Mutational analysis of a minibinder against an archaeal cytidine deaminase

The target is cytidine deaminase from a Candidatus Bathyarchaeota archaeon: MNLIELGGDEKKLLEAALKALENAYVLWGCRVGAAVQAEDGEIYAGCNVESWISGLGICAERCAIHHAVIHGNRKIRKIAVVIEGNYMDKAAPCGACLQYIKDFGEKRTQIIMAKAENGKIKPETVQAKTIEEMLPYAINWRDKRNV

The starting design is a 94-residue minibinder: DEFEEFVEELKEYIREKLRDRDVKNLHIAGAGHSYLIHLEVDGRAFLLLIERYYFAPYYIIEVYSFPDAESGELVMITKLYSKDPDELIRIFRQ

Structure prediction before any mutation:
């Protein structure tokens, strides 16, 4: 999937994530921005914030989800993640963030991922997957409900 | 990179070292500095969170499982500071 195939909501999320990326606080890694569309229909952005104590840092995805939660939300519909530079071949959430997206999302929750360079989304890097595709419901001896 | 290779090779390593056990639903997800691993060994569910820190000479591996069959909460049963996958195998065999 590429940028041309995305709907308006997904494009707005990518743009919000790209803007949030500008404020990332980086010590070791690269700038990352994220934006969620929550159950209230609003967009909440976040960026990664690193600490000298690595375990205190927060990924952009979790920052964006916390932002939505402080406004009263408990569910997210979609999330966009934009990673600047060449840190990774493709943009993708880390494992901790995938679990967090699953906790606040549902099987169909979309994850839109892209890389940015020179302040712009690189269209050929855009991909979209559901949380179910990225973190399959493999361990669920007790859960017969949604994600 | 070295961390990504460790995590990707871990799937095959687990299958090989536990070939005498009933291993199901083994899946690895994530990217960058952390990965989740899900699996069942002889009906016991495990969730691992494996993290790389820039200056540590080891990975930090949190192992979660259910305290009993009725529990709906994953509880950390151990935390490892290691690059040796055999430490995980020993846990799964317990």

The site centres on target Ala92 to Gln99, where a loop enters a helix. Binder Ser34, in the second strand, hydrogen-bonds to the backbone of target Gly95 and Ala96, while binder Ala31, Leu36 and Leu49 pack around this segment. On one flank, the binder's strands meet a largely hydrophobic target loop, Leu135 to Trp141. On the other, binder Tyr54 and Phe55 rest against target Trp28.

All structures and outcomes here are computed predictions, not measurements. Each mutant alters the current lead, which is initially the starting design.

1. Alanine 29 to valine, with tyrosine 53 to alanine, ranks lower. Binder residue 29, in the first strand, shifts from target Leu135 to Leu98, and the shortened residue 53 loses target Ser54. Either change could be responsible.

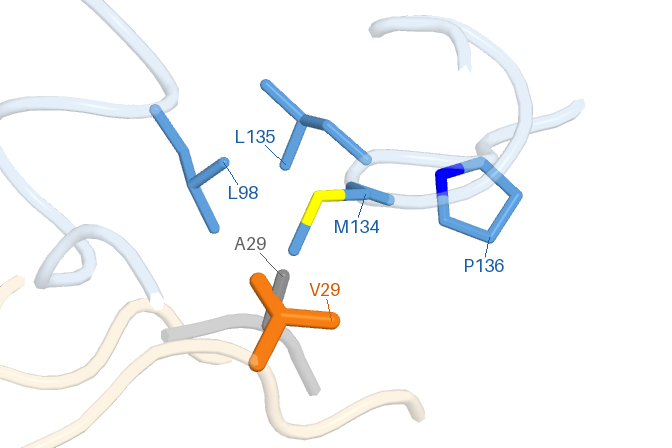
Alanine 29 to valine near target Leu98 and Leu135, with the old side chain gray, the new one orange and target residues blue. Dashes in these pictures mark polar contacts in a single prediction; the text follows the consensus of the predictions, so the two can differ.

2. Histidine 33 to methionine, with tyrosine 53 to asparagine, leaves the rank about unchanged and is not kept. Contact with target Cys94 fades and packing against target Ser54 disappears. That loss seems tolerable, which casts suspicion on the valine in mutant 1.

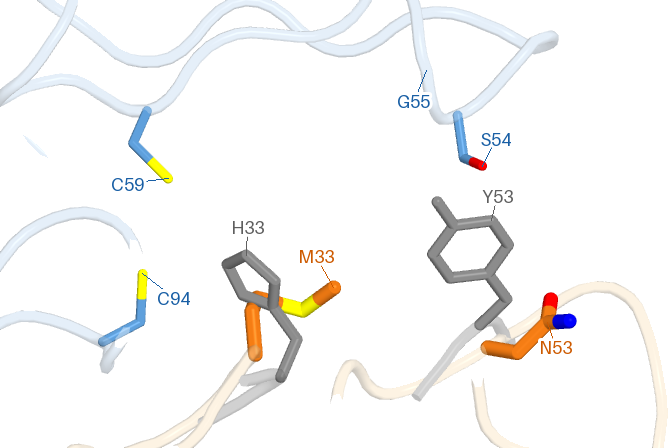
Histidine 33 to methionine and tyrosine 53 to asparagine, with target Ser54 and Cys94.

3. Asparagine 25 to leucine, alanine 31 to methionine and glutamate 70 to lysine have a strongly negative predicted effect. The binder can no longer be placed reliably. Its Asn25 and Ala31 normally meet target Ala138 and Ala92, respectively, and methionine may be too long for the latter spot.

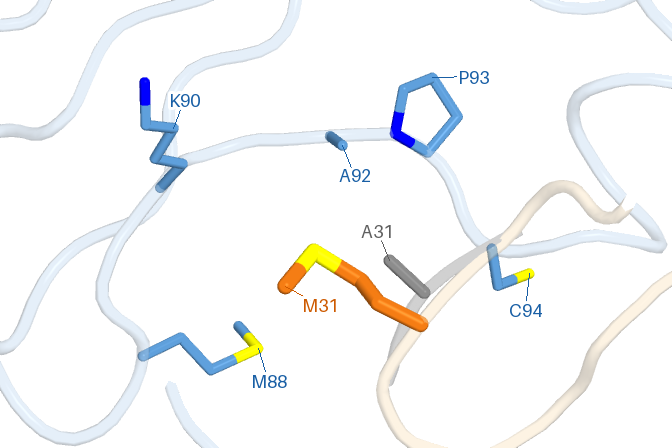
Alanine 31 to methionine beside target Ala92 and Pro93.

4. Alanine 29 to isoleucine, glutamate 40 to alanine and leucine 47 to alanine rank far lower. No dependable complex emerges. Binder Glu40 and Leu47 only graze the target in the current lead, so crowding of target Leu135 by the branched isoleucine is a plausible cause.

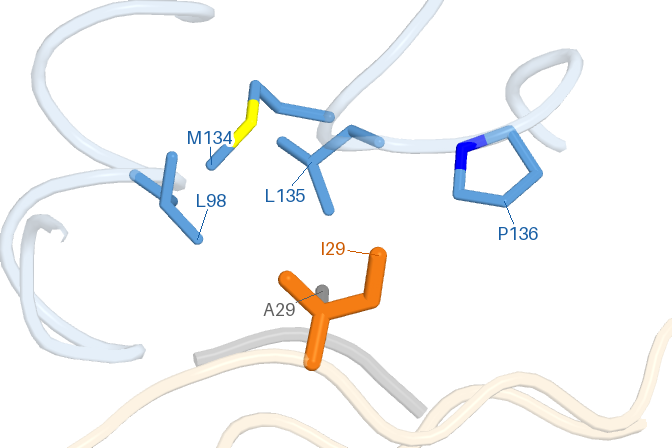
Alanine 29 to isoleucine near target Leu98 and Leu135.

5. Histidine 38 to serine, leucine 39 to valine and glutamate 70 to valine are roughly neutral, and the current lead stays. Binder residue 38 gives up packing against target Leu135 and Ile139, perhaps offset by binder Phe66 reaching target Ile139 and Lys144. The other mutated positions make no lasting contact.

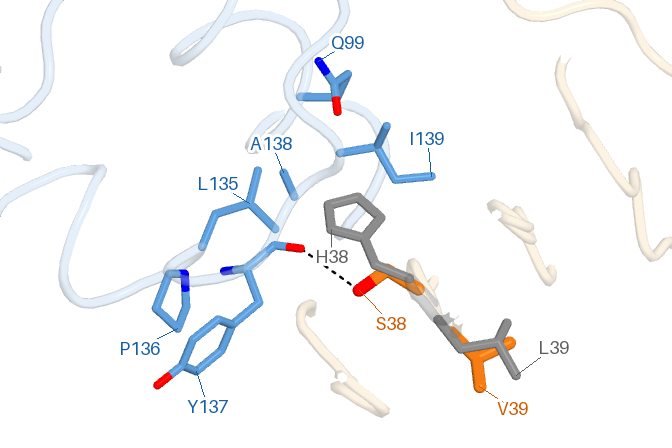
Histidine 38 to serine and leucine 39 to valine, with target Leu135 to Ile139.

6. Histidine 33 to methionine, leucine 47 to glutamate and proline 85 to leucine rank higher and are carried forward. Their own contacts explain little: binder Met33 and Glu47 only brush target Cys94 and Gln99, and binder Leu85, in a helix, has no steady target partner. Elsewhere, binder Ala31 gains a backbone hydrogen bond with target Pro93, and new packing reaches target Tyr137 and Ile139, although binder Leu36 loses some. The benefit may come from a subtly different seating.

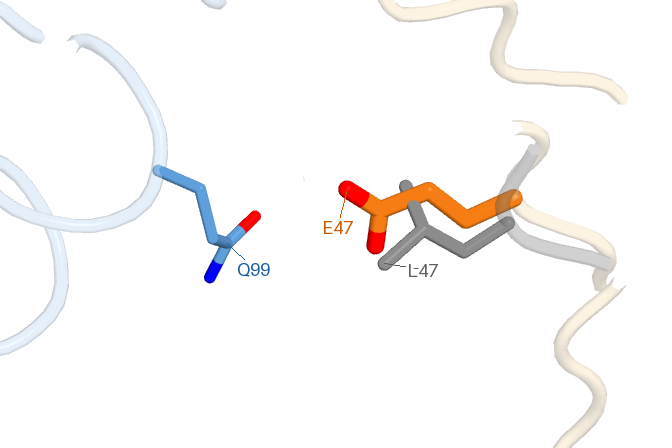
Leucine 47 to glutamate beside target Gln99.

7. Alanine 31 to valine, tyrosine 35 to phenylalanine and phenylalanine 66 to tyrosine make binding much less likely, by the model. The binder's placement becomes uncertain. Valine could obstruct the backbone bond to target Pro93, or the added hydroxyl at position 66 could sit poorly against target Ile139 and Trp141.

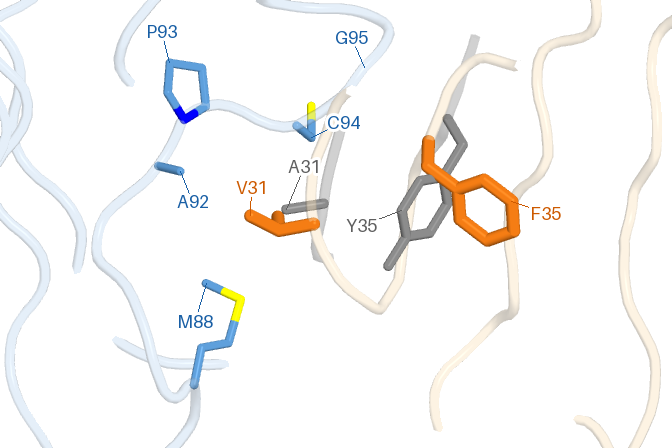
Alanine 31 to valine and tyrosine 35 to phenylalanine, with target Ala92 to Gly95.

8. Glycine 30 to valine, with histidine 38 to methionine, ranks far lower. The model finds no convincing arrangement. Binder Gly30 lies lightly along target Pro93 to Gly95, where valine may not fit. Position 38 tolerates serine in mutant 5, but methionine could still contribute to the fall.

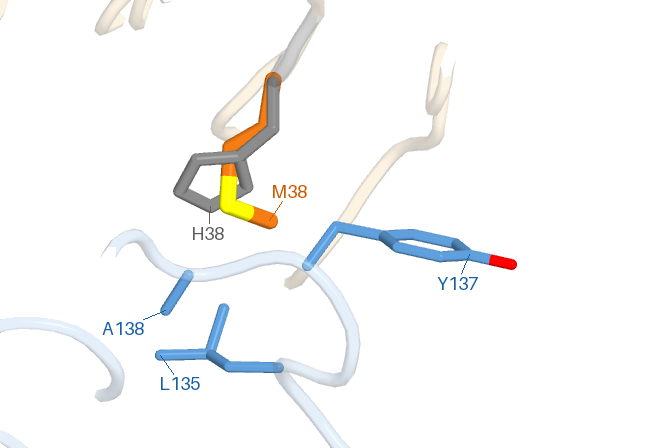
Histidine 38 to methionine, laid onto the earlier design's pose, with target Leu135, Tyr137 and Ala138.

9. For asparagine 25 to phenylalanine, alanine 29 to glycine and tyrosine 35 to tryptophan, the predicted effect is sharply negative. With no reliable complex to inspect, the cause is open: larger rings near target Tyr137 and Gly95 may intrude, or glycine may loosen the binder's first strand.

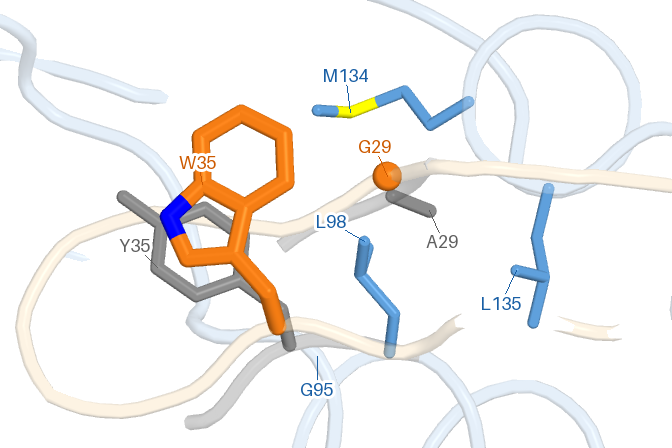
Alanine 29 to glycine and tyrosine 35 to tryptophan, with target Gly95, Leu98 and Leu135.

10. Serine 34 to threonine, leucine 36 to threonine and leucine 49 to threonine rank much lower. The binder loses its defined position. All three original residues engage target Gly95 or Ala96, and threonine probably crowds the serine's hydrogen bonds or falls short of the leucines' hydrophobic reach.

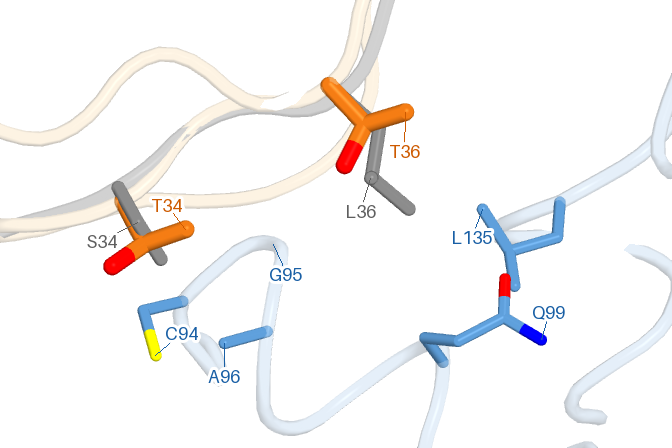
Serine 34 and leucine 36 to threonine, superimposed on the earlier pose, with target Gly95 and Ala96.

11. Tyrosine 35 to asparagine, with leucine 36 to tyrosine, is far less likely to bind, by the model. The docking is unresolved. Binder Leu36 normally lies against target Gly95, where a ring may be too bulky, and asparagine is a poor strand former.

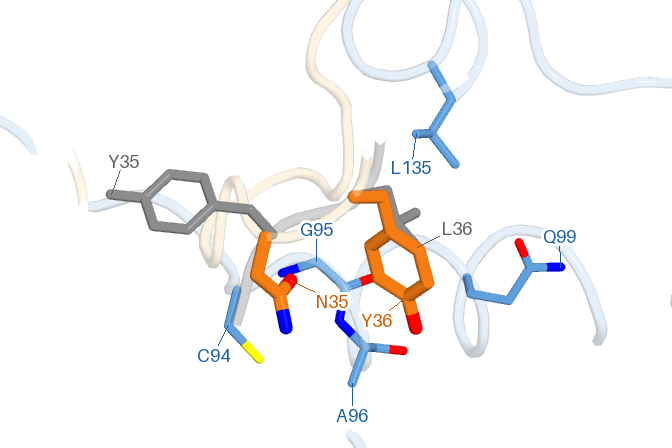
Leucine 36 to tyrosine and tyrosine 35 to asparagine, overlaid on the earlier pose, with target Gly95 and Gln99.

12. Alanine 29 to glycine, phenylalanine 66 to isoleucine and glycine 72 to alanine have a negative predicted effect. Binder residue 29 keeps its faint contacts, while residue 66 retains target Ile139 but loses target Trp141. Binder Ala72 now meets that tryptophan, apparently without making up for the lost aromatic packing.

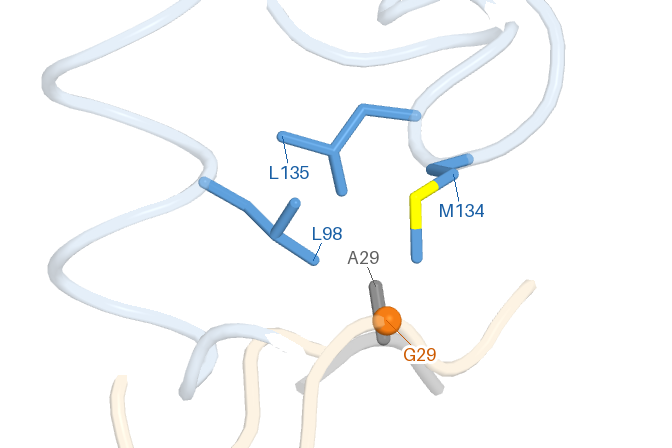
Alanine 29 to glycine near target Leu98, Met134 and Leu135.

13. Alanine 31 to isoleucine, leucine 36 to histidine and tyrosine 54 to methionine rank far below the current lead. No trustworthy interface remains. The mutations alter the partners of target Ala92, Gly95 and Trp28 at once, so added bulk, added polarity and a lost ring are all suspects.

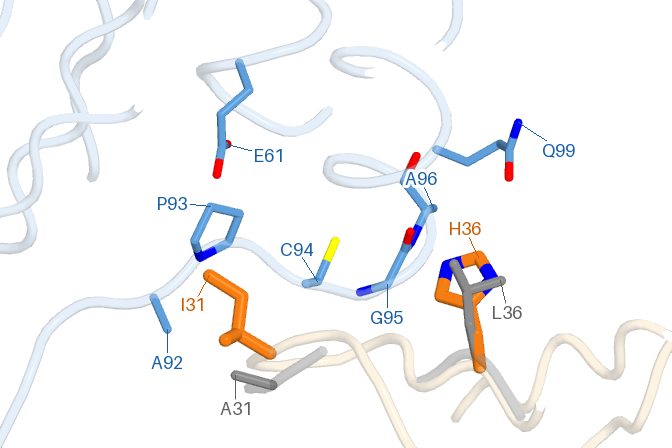
Alanine 31 to isoleucine and leucine 36 to histidine, placed on the earlier pose, with target Ala92 to Ala96.

14. Histidine 38 to asparagine, with glycine 72 to tyrosine, has a positive predicted effect and becomes the current lead. Binder Tyr72 packs against target Trp141 and Arg142, both good partners for an aromatic ring. The smaller binder Asn38 keeps only target Tyr137, while binder Leu36 regains target Leu135. Either mutation could supply the gain.

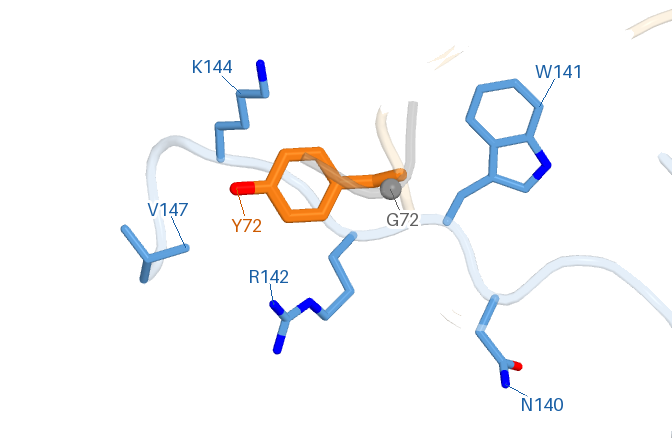
Glycine 72 to tyrosine beside target Trp141 and Arg142.

15. Asparagine 25 to phenylalanine, tyrosine 54 to aspartate and phenylalanine 55 to arginine rank far lower. Binder residue 25 loses target Tyr137, and binder Tyr72 loses target Trp141. The new aspartate and arginine still touch target Trp28, but probably cover its indole less well than the aromatic pair.

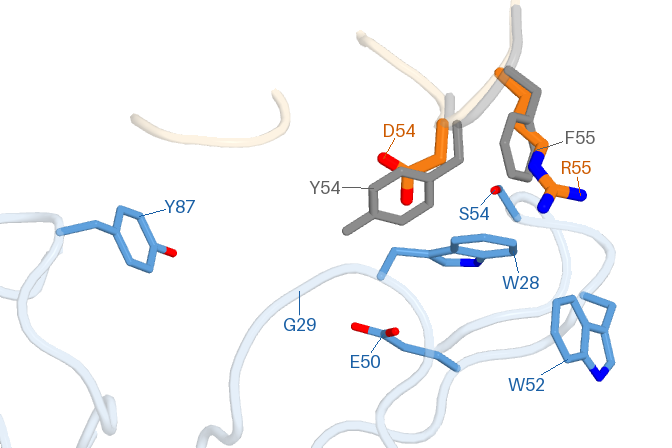
Tyrosine 54 to aspartate and phenylalanine 55 to arginine, with target Trp28 and Trp52.

16. Glutamate 2 to lysine, tyrosine 53 to glutamate and tyrosine 72 to glycine make binding more likely, by the model, and all are kept. Binder Glu53 trades packing for a hydrogen bond to target Ser54, whose hydroxyl suits a carboxylate. The restored binder Gly72 forms a backbone hydrogen bond with target Arg142, while binder Lys2 has no stable contact. The new bonds may outweigh the lost ring packing, though no mutation is tested alone.

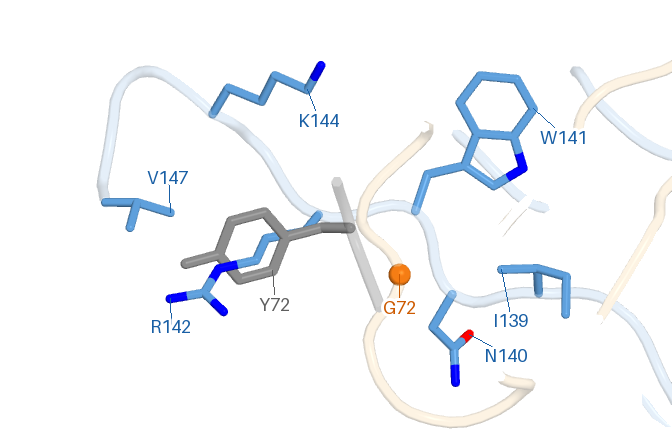
Tyrosine 72 to glycine beside target Trp141 and Arg142.

17. Leucine 36 to glutamine, tyrosine 54 to isoleucine and leucine 74 to tyrosine have a large negative predicted effect. The model cannot settle on a complex. The original side chains cover target Leu135, Trp28 and Trp141, respectively, so hydrophobic packing may suffer across the site.

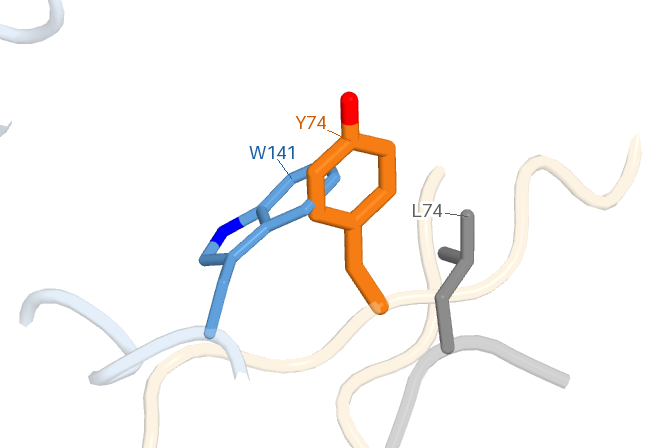
Leucine 74 to tyrosine, laid onto the earlier pose, with target Trp141.

18. Glycine 30 to serine, with alanine 45 to glycine, ranks much lower. The binder's orientation is undetermined. Even serine may be too large beside target Pro93 to Gly95, although glycine could also weaken the binder's third strand.

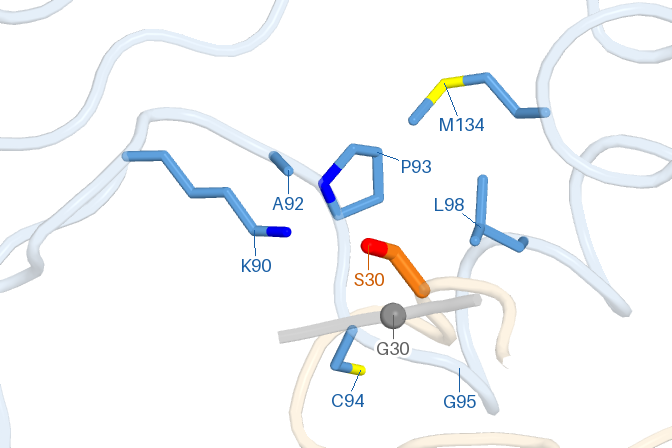
Glycine 30 to serine, overlaid on the earlier pose, with target Pro93 to Gly95.

Mutant 16 is the best design overall, ranking far above the start with a confidently predicted interface. It differs from the starting binder by carrying Lys2, Met33, Asn38, Glu47, Glu53 and Leu85.

Its sequence is: DKFEEFVEELKEYIREKLRDRDVKNLHIAGAGMSYLINLEVDGRAFELLIEREYFAPYYIIEVYSFPDAESGELVMITKLYSKDLDELIRIFRQ

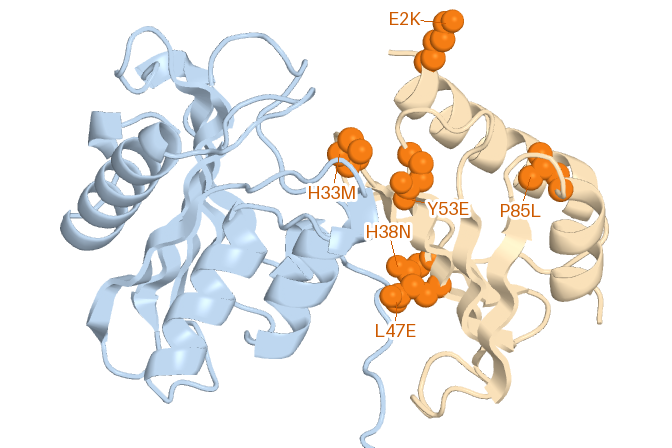
The final complex, with the target pale blue, the binder pale orange and side chains that differ from the start as orange spheres.

The predictions favor a binder that fits closely against the backbone of target Ala92 to Ala96. This calls for small residues at binder Gly30, Ala31 and Ser34, the latter two supplying hydrogen bonds, with alanine at 29 and leucines at 36 and 49. On the flanks, the favored design sets aromatic binder Tyr54 and Phe55 against target Trp28, and binder Tyr64, Phe66 and Leu74 against target Trp141. Polar binder Asn25, His27 and Asn38 meet target Tyr137, while binder Glu53 and the Gly72 backbone hydrogen-bond to target Ser54 and Arg142, respectively.

The predictions disfavor mutants that enlarge binder positions 29 to 31, replace Leu36, put a large hydrophobic residue at 25, or remove the rings at 54, 55 or 66. Because every mutant combines mutations, each of these preferences remains an inference.